An isoleucine in a loop of the phage gp6-like head-tail connector protein lay among both hydrophobic and charged neighbors, at the site where a 92-residue minibinder was modeled. All structures and outcomes here were computed, so every effect on binding should be read as a prediction.

Target sequence: MNLDELKARLRISDTTQDEFLKVALDDAIDFVQRTCNRDFLIDGELKLPPAAKSIAALYVSYEMVANPGIKSESIAGMSQTFESGEERDSALLAQLTSAGLRRIRFKSFGG

Starting binder sequence: SNENYSPEVREQLARLERAKALVLKNADKLPKELVENMLWEIDYDIDGLKKNGGEESPFLDMLEQVKKKAEKDPKLVEFVEKLMKIIKGEDQ

Predicted starting complex, target first:
């Protein structure tokens, strides 16, 4: 998923937040990869399934709401708040689990 | 196909390709998101086998989860079981 696809999912039409969105998208992809214990690479290219794309976009939307400098009209229709980042992360983890995307890591070699 | 895979890996690749063909054949009879997720997982598993060989079958695990969630839909359960038989090498 790239910036243009993220913006389409979030209904963002201007470029005023592109630097923030690029960083937030990288963070969202990293969160999805770490939480699922999967790289989502096919032939060396990042390829997210539709469910993971939706959850990554949701992650970015929560970061937008949490940042006071983000205009509310740029995220119209998104008015969910969490009391903590752990509560947010747990909700997103549950959605990744429900989509069947998580691989539970068993490491008998803790190192 | 001219890669030097072990016979075991070649068989597992062939099973995943047969499962993919069955999903594609039935795509219009299934929820679109489910089809897209299944095809994605099959492609991911094929790529993982080519790179690492002898890997776990994440697609089989996905099928078990789908079967459990679909227990009130006998036609979907039957389809998922057919895919599971292919992956296990129990199909004819």
């Amino acid at each position: 998923m790239n910036l243009d696809e993220l913006k389409a999912r979030l209904r963002i039409s201007d470029t005023t937040q592109d630097e923030f969105l690029k960083v937030a998208l990288d963070d969202a992809i990293d969160f999805v990869q770490r939480t699922c214990n999967r790289d989502f690479l096919i032939d060396g290219e990042l390829k997210l399934p539709p469910a993971a794309k939706s959850i990554a976009a949701l992650y970015v939307s929560y970061e937008m709401v949490a940042n006071p400098g983000i205009k509310s009209e740029s995220i119209a229709g998104m008015s969910q708040t969490f009391e903590s980042g752990e509560e947010r992360d747990s909700a997103l983890l549950a959605q990744l689990t429900s989509a069947g995307l998580r691989r539970i890591r068993f490491k008998s070699f803790g190192g | 196909s001219n890669e030097n895979y072990s016979p075991e890996v070649r068989e597992q690749l062939a099973r995943l390709e047969r499962a993919k063909a069955l999903v594609l054949k039935n795509a219009d009879k299934l929820p679109k998101e489910l089809v897209e997720n299944m095809l994605w997982e099959i492609d991911y598993d094929i790529d993982g086998l080519k790179k690492n060989g002898g890997e776990e079958s994440p697609f089989l695990d996905m099928l078990e989860q789908v079967k459990k969630k679909a227990e009130k839909d006998p036609k979907l359960v039957e389809f998922v079981e057919k895919l599971m038989k292919i992956i296990k090498g129990e199909d004819q």

That isoleucine, Ile42, belonged to the target loop running from Arg38 to Pro49. The binder laid its second helix along this loop, while the turn after that helix and the start of the third faced another target loop, around Arg103. Each variant was built on the working design, the best so far, and compared with it.

The first variant changed binder tyrosine 44 to phenylalanine and glutamine 65 to serine. Tyr44, on the second helix, had rested against target Arg38, Phe40, Leu41 and Ile42 and hydrogen-bonded to Asp39; Gln65, on the third, had grazed target Thr97 and Gly100. Predicted affinity was far lower, and the binder could not be placed reliably. Loss of the tyrosine hydroxyl was a plausible cause, though the serine may have contributed.

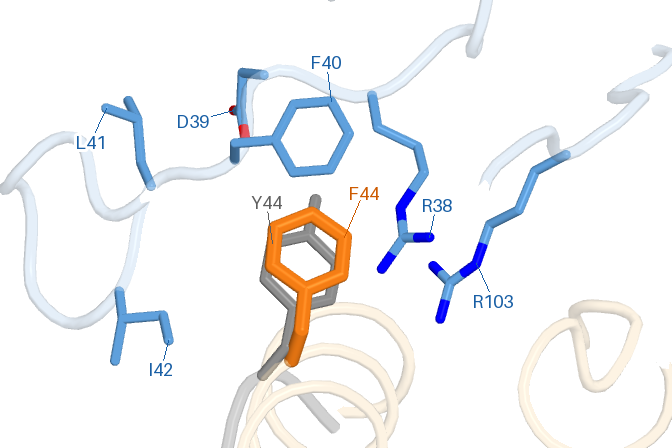
Tyrosine 44 to phenylalanine near target Arg38 through Ile42, with the old side chain gray, the new one orange and target residues blue. Each close-up shows one of several predicted models, with close polar atoms joined by dashes; the discussion ignores those that don't recur across predictions.

Next, tyrosine 44 was changed to tryptophan alone, replacing the same ring and its bond to target Asp39. This was predicted to be damaging, and no dependable binding mode emerged. An indole can donate a hydrogen bond, but its greater width and differently placed donor probably matched the loop poorly.

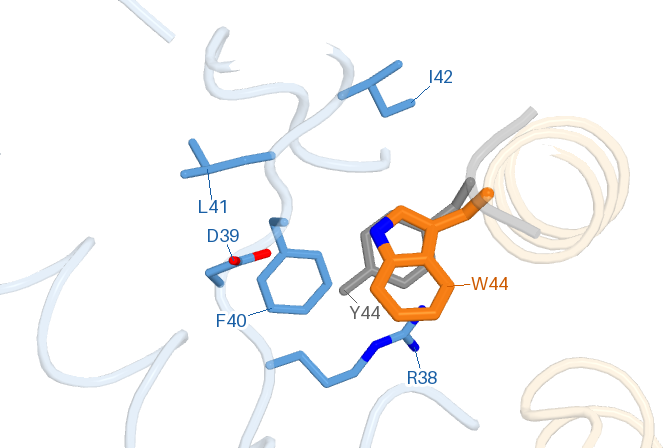
Tyrosine 44 to tryptophan beside target Arg38, Asp39, Phe40, Leu41 and Ile42.

Binder tryptophan 40 to lysine was paired with aspartate 61 to lysine. Trp40, a turn before Tyr44, had lain against target Arg38, Phe40, Ile42, Leu48 and Pro49 and hydrogen-bonded to the Lys47 backbone. Asp61, on the third helix, had only brushed target Arg103. The pair was predicted to destabilize the complex severely, leaving its geometry uncertain. Both changes put positive charge near target arginines, and one removed a broad aromatic surface, so either could have done harm.

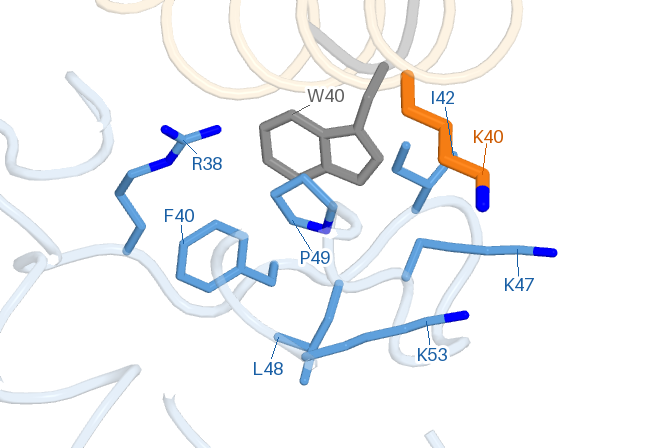
Tryptophan 40 to lysine among target Arg38, Phe40, Ile42, Lys47, Leu48 and Pro49.

Changing aspartate 61 to serine on its own tested that faint contact with target Arg103. It was predicted to be tolerated but brought no gain, and was not kept. The serine made no lasting contact with the target, suggesting that the aspartate had contributed little.

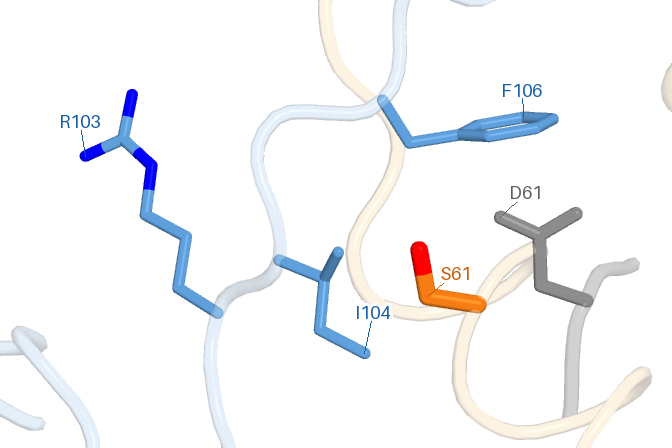
Aspartate 61 to serine near target Arg103, Ile104 and Phe106.

Another variant combined binder asparagine 37 to aspartate with proline 58 to glycine. Asn37, on the second helix, had skimmed target Pro49, Pro50 and Ala51, while Pro58, early in the third helix, had leaned on target Arg103. Predicted affinity was higher, and both changes entered the working design. Asp37 lightly touched target Pro50, and Gly58 grazed target Arg38 and Arg103. These sparse contacts did not explain the gain. Glycine may have let the neighboring turn settle, since binder Glu56 now formed a backbone hydrogen bond with Arg103, but neither change was tested alone.

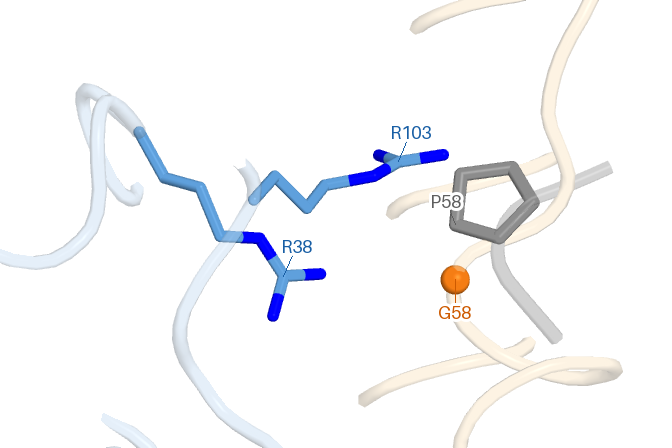
Proline 58 to glycine beside target Arg38 and Arg103.

Binder glutamate 41 to aspartate was then tried with glutamate 56 to glutamine. Glu41, on the second helix, had formed a salt bridge with target Arg38; Glu56, in the turn, had both a salt bridge and its backbone bond with target Arg103. The combination was predicted to be highly damaging and gave no trustworthy arrangement. Shortening one acid and neutralizing the other may have disturbed both arginine contacts, although the effects could not be separated.

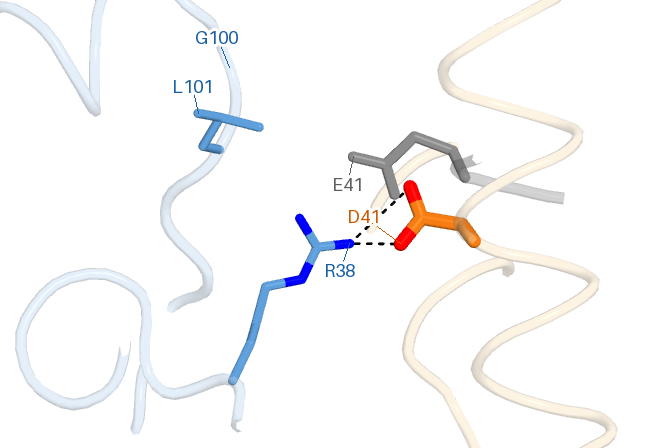
Glutamate 41 to aspartate near target Arg38, Gly100 and Leu101.

Glutamate 41 to glutamine kept the length of the side chain that paired with target Arg38 but removed its charge. Predicted affinity was lower. Gln41 hydrogen-bonded to Arg38, and the binder shifted: its Asp37 bonded to the target Ala51 backbone and its Gln65 met target Gly100, while its Trp40 left Arg38. The amide perhaps remained costly to shield from water while offering less attraction in return.

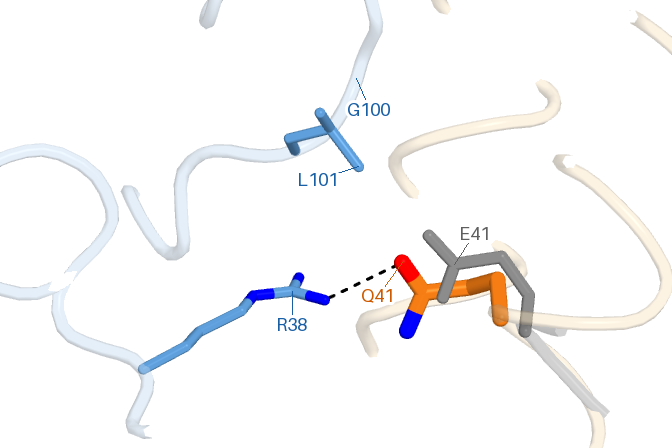
Glutamate 41 to glutamine with target Arg38, Gly100 and Leu101.

The following variant changed binder tyrosine 44 to histidine and glutamate 56 to aspartate. Tyr44 had covered the target loop and bonded to both the side chain and backbone of Asp39, and Glu56 had held target Arg103. Together they were predicted to destabilize the complex greatly, and its structure was left in doubt. Both replacements were shorter and may have fallen short of their partners.

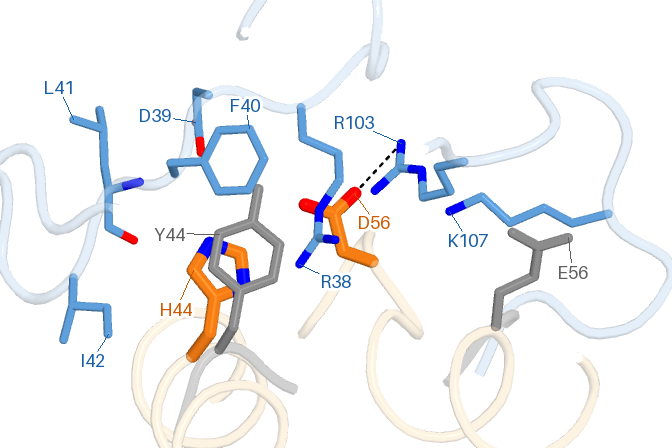
Tyrosine 44 to histidine and glutamate 56 to aspartate, with target Arg38 through Ile42, Arg103 and Lys107.

Glutamate 56 to leucine put a hydrocarbon in place of the acid paired with target Arg103. Predicted affinity was essentially unchanged, and the working design kept its glutamate. Leu56 had no persistent target contact, so the salt bridge appeared dispensable, as exposed ion pairs often are. In hindsight, this cast more suspicion on Asp41 and His44 in the paired variants.

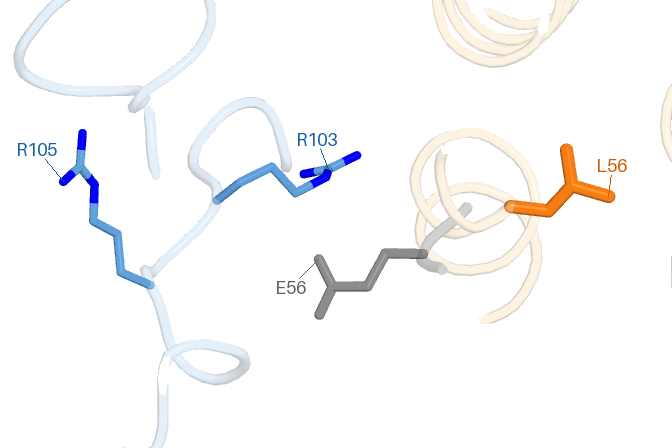
Glutamate 56 to leucine near target Arg103 and Arg105.

Binder aspartate 61, by now without a regular target contact, was changed to glutamate. This was predicted to be advantageous and was carried forward. Glu61 lay against target Arg103. The extra methylene probably let the side chain reach the arginine and bring negative charge nearer this basic loop, although no salt bridge was seen.

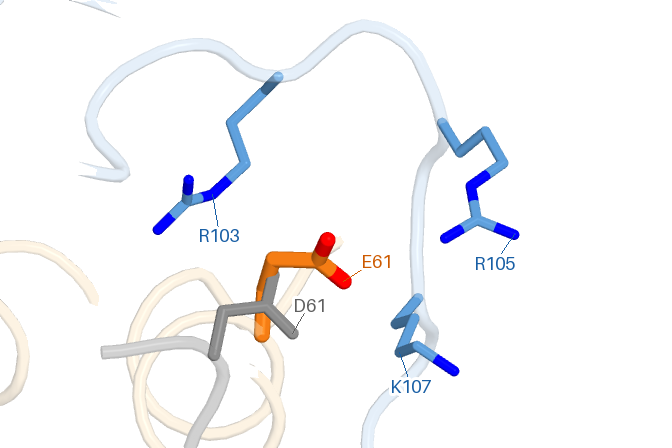
Aspartate 61 to glutamate facing target Arg103, Arg105 and Lys107.

Changing that glutamate 61 to lysine reversed the charge lying against target Arg103. The model predicted lower affinity. Lys61 found a hydrogen bond to the target Arg102 backbone, but binder Lys69 lost its bond to the target Ser98 backbone. Length alone was apparently insufficient, and the surrounding positive charge likely favored an acid.

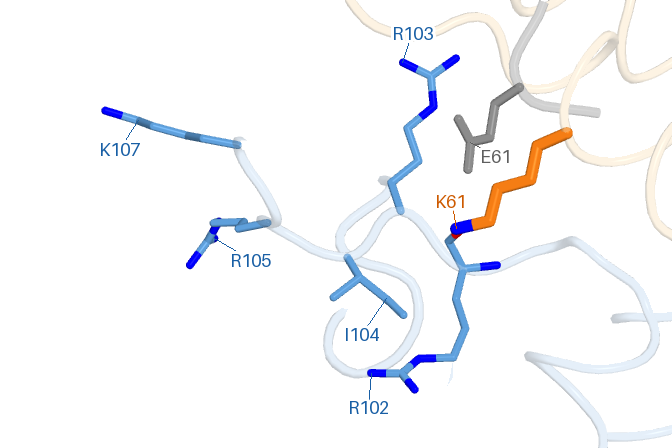
Glutamate 61 to lysine with target Arg102, Arg103, Ile104, Arg105 and Lys107.

On the second helix, binder aspartate 43, which had only skirted target Ile42, was changed to phenylalanine. The change was predicted to destabilize the complex. The ring made no more of Ile42 than the aspartate had, and the binder moved. Its Gln65 gained contact with target Gly100, but its Tyr44 lost hydrogen bonds to the backbones of target Asp39 and Phe40. The added bulk seemed to unsettle the tyrosine without gaining useful packing.

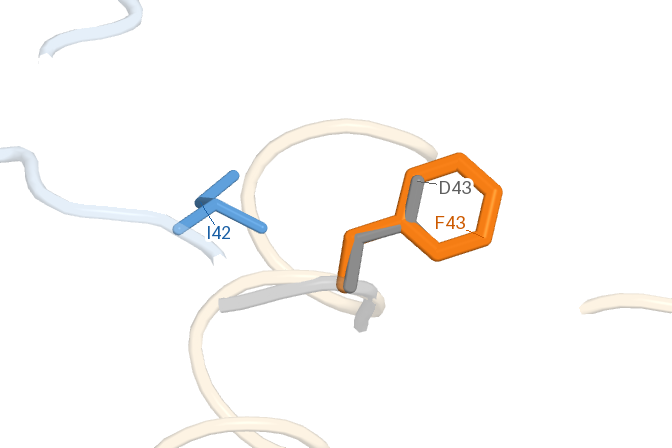
Aspartate 43 to phenylalanine next to target Ile42.

Tryptophan 40 to lysine was then tested by itself. The indole had been seated against target Arg38, Phe40, Ile42 and Pro49, with its bond to the Lys47 backbone. Predicted affinity was much lower, and no convincing complex formed. This change was thus enough to cause a large loss, presumably because a slender, charged chain could not cover the largely hydrophobic patch.

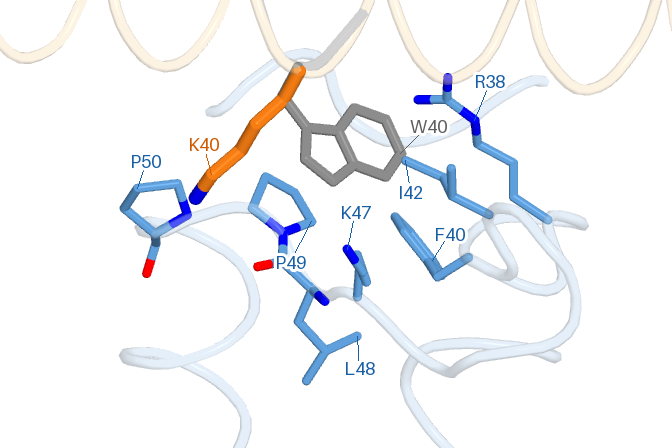
Tryptophan 40 to lysine, overlaid on the earlier design's pose, with target Arg38, Phe40, Ile42 and Lys47 through Pro50.

Binder aspartate 47, a turn beyond Tyr44, was changed to glutamate. It had rested on target Ile42 and hydrogen-bonded to the backbone of target Asp43, close to that residue's own negative charge. This conservative change was predicted to be severely damaging, with the binder's position poorly defined. The longer chain may have overshot the backbone bond or pushed the like charges closer together.

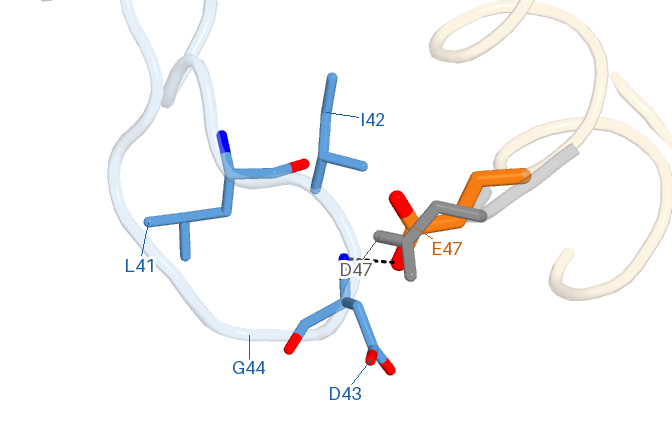
Aspartate 47 to glutamate beside target Leu41, Ile42, Asp43 and Gly44.

On the first helix, binder glutamine 12 had no sustained contact with the target and was changed to methionine. Predicted affinity was lower. The methionine also stayed clear of the target, so the contacts offered no explanation.

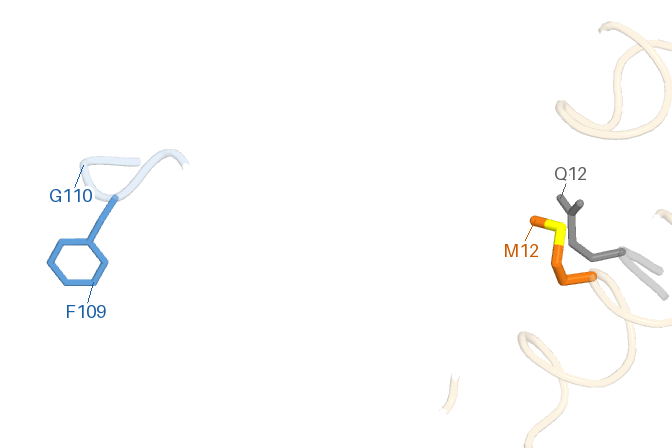
Glutamine 12 to methionine, shown with target Phe109 and Gly110.

Binder glutamate 41, by then forming salt bridges with both target Arg38 and Arg103, was changed to isoleucine. The change was predicted to stabilize the complex and joined the working design. Ile41 only brushed Arg38, but the binder repositioned. Its Glu33 met target Pro50, its Asp37 bonded to the target Ala51 backbone, and its Trp40 moved from target Arg38 to Lys47. Binder Tyr44 lost its bond to the target Phe40 backbone, and binder Gly58 its backbone bond to target Arg103. Glutamine had caused a partly similar shift without benefit, so movement alone was an unlikely explanation. Isoleucine may have allowed the new seating without the cost of shielding a polar group from water.

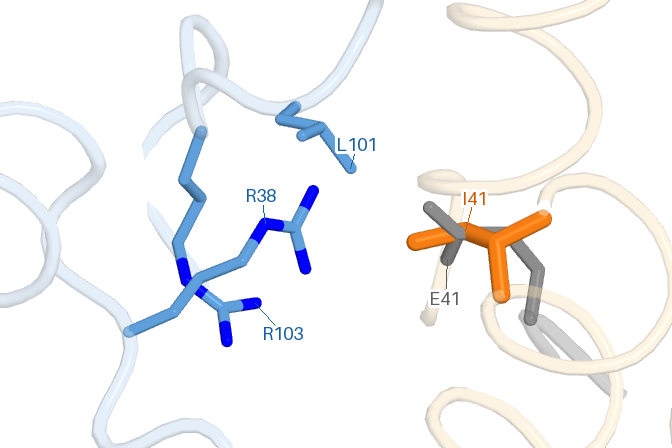
Glutamate 41 to isoleucine near target Arg38, Leu101 and Arg103.

Binder glutamate 33 to tyrosine was combined with tyrosine 44 to histidine. Glu33, on the second helix, had lain against target Pro50, while Tyr44 still covered the loop and bonded to target Asp39. Predicted affinity was far lower, and the binder had no reliable placement. Tyr33 could not be judged separately, but the loss fitted every other replacement of Tyr44.

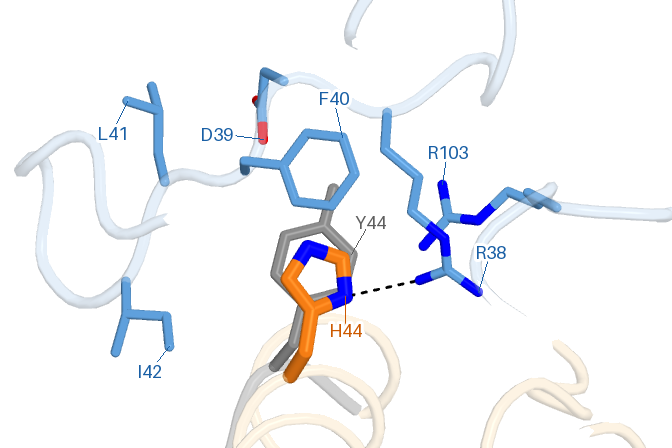
Tyrosine 44 to histidine with target Arg38 through Ile42 and Arg103.

The best design overall carried asparagine 37 to aspartate, glutamate 41 to isoleucine, proline 58 to glycine and aspartate 61 to glutamate. Its predicted affinity was far higher than that of the starting binder, and its interface was modeled with confidence.

Final binder sequence: SNENYSPEVREQLARLERAKALVLKNADKLPKELVEDMLWIIDYDIDGLKKNGGEESGFLEMLEQVKKKAEKDPKLVEFVEKLMKIIKGEDQ

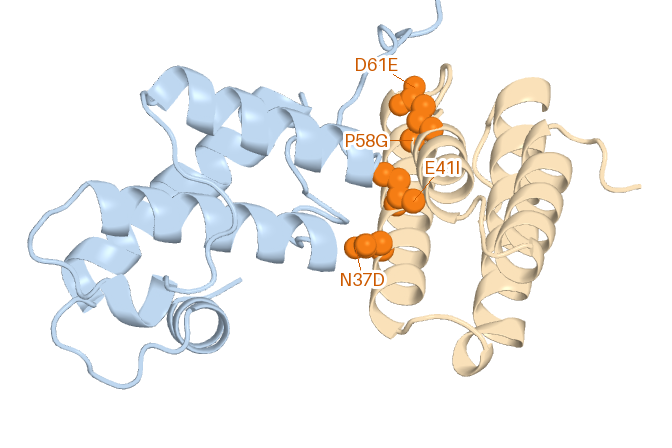
The final complex, with the target pale blue, the binder pale orange and side chains that differ from the start as orange spheres.

Taken together, the predictions favored a binder whose second helix presented Trp40, Tyr44 and Asp47 around target Ile42. Position 40 suited a broad indole that covered target Phe40, Pro49 and Leu101 and bonded to the Lys47 backbone. Position 44 suited tyrosine, with a ring to lie along the loop and a hydroxyl to reach target Asp39. Position 47 suited the short acid. Around this core, binder Glu33 and Glu36 rested on target Pro50, binder Asp37 bonded to the target Ala51 backbone, and binder Gln65 and Lys69 engaged target Ser98.

Near the target arginines, the predictions favored isoleucine over glutamate or glutamine at binder position 41, and glutamate at 61, although Glu61 was not among the final model's main contacts. Gly58 was supported only together with Asp37, and the salt bridge from binder Glu56 appeared optional. The choices to avoid were lysine at binder positions 40 and 61, other aromatic rings at 44, a longer acid at 47, phenylalanine at 43 and, for reasons the contacts did not reveal, methionine at 12.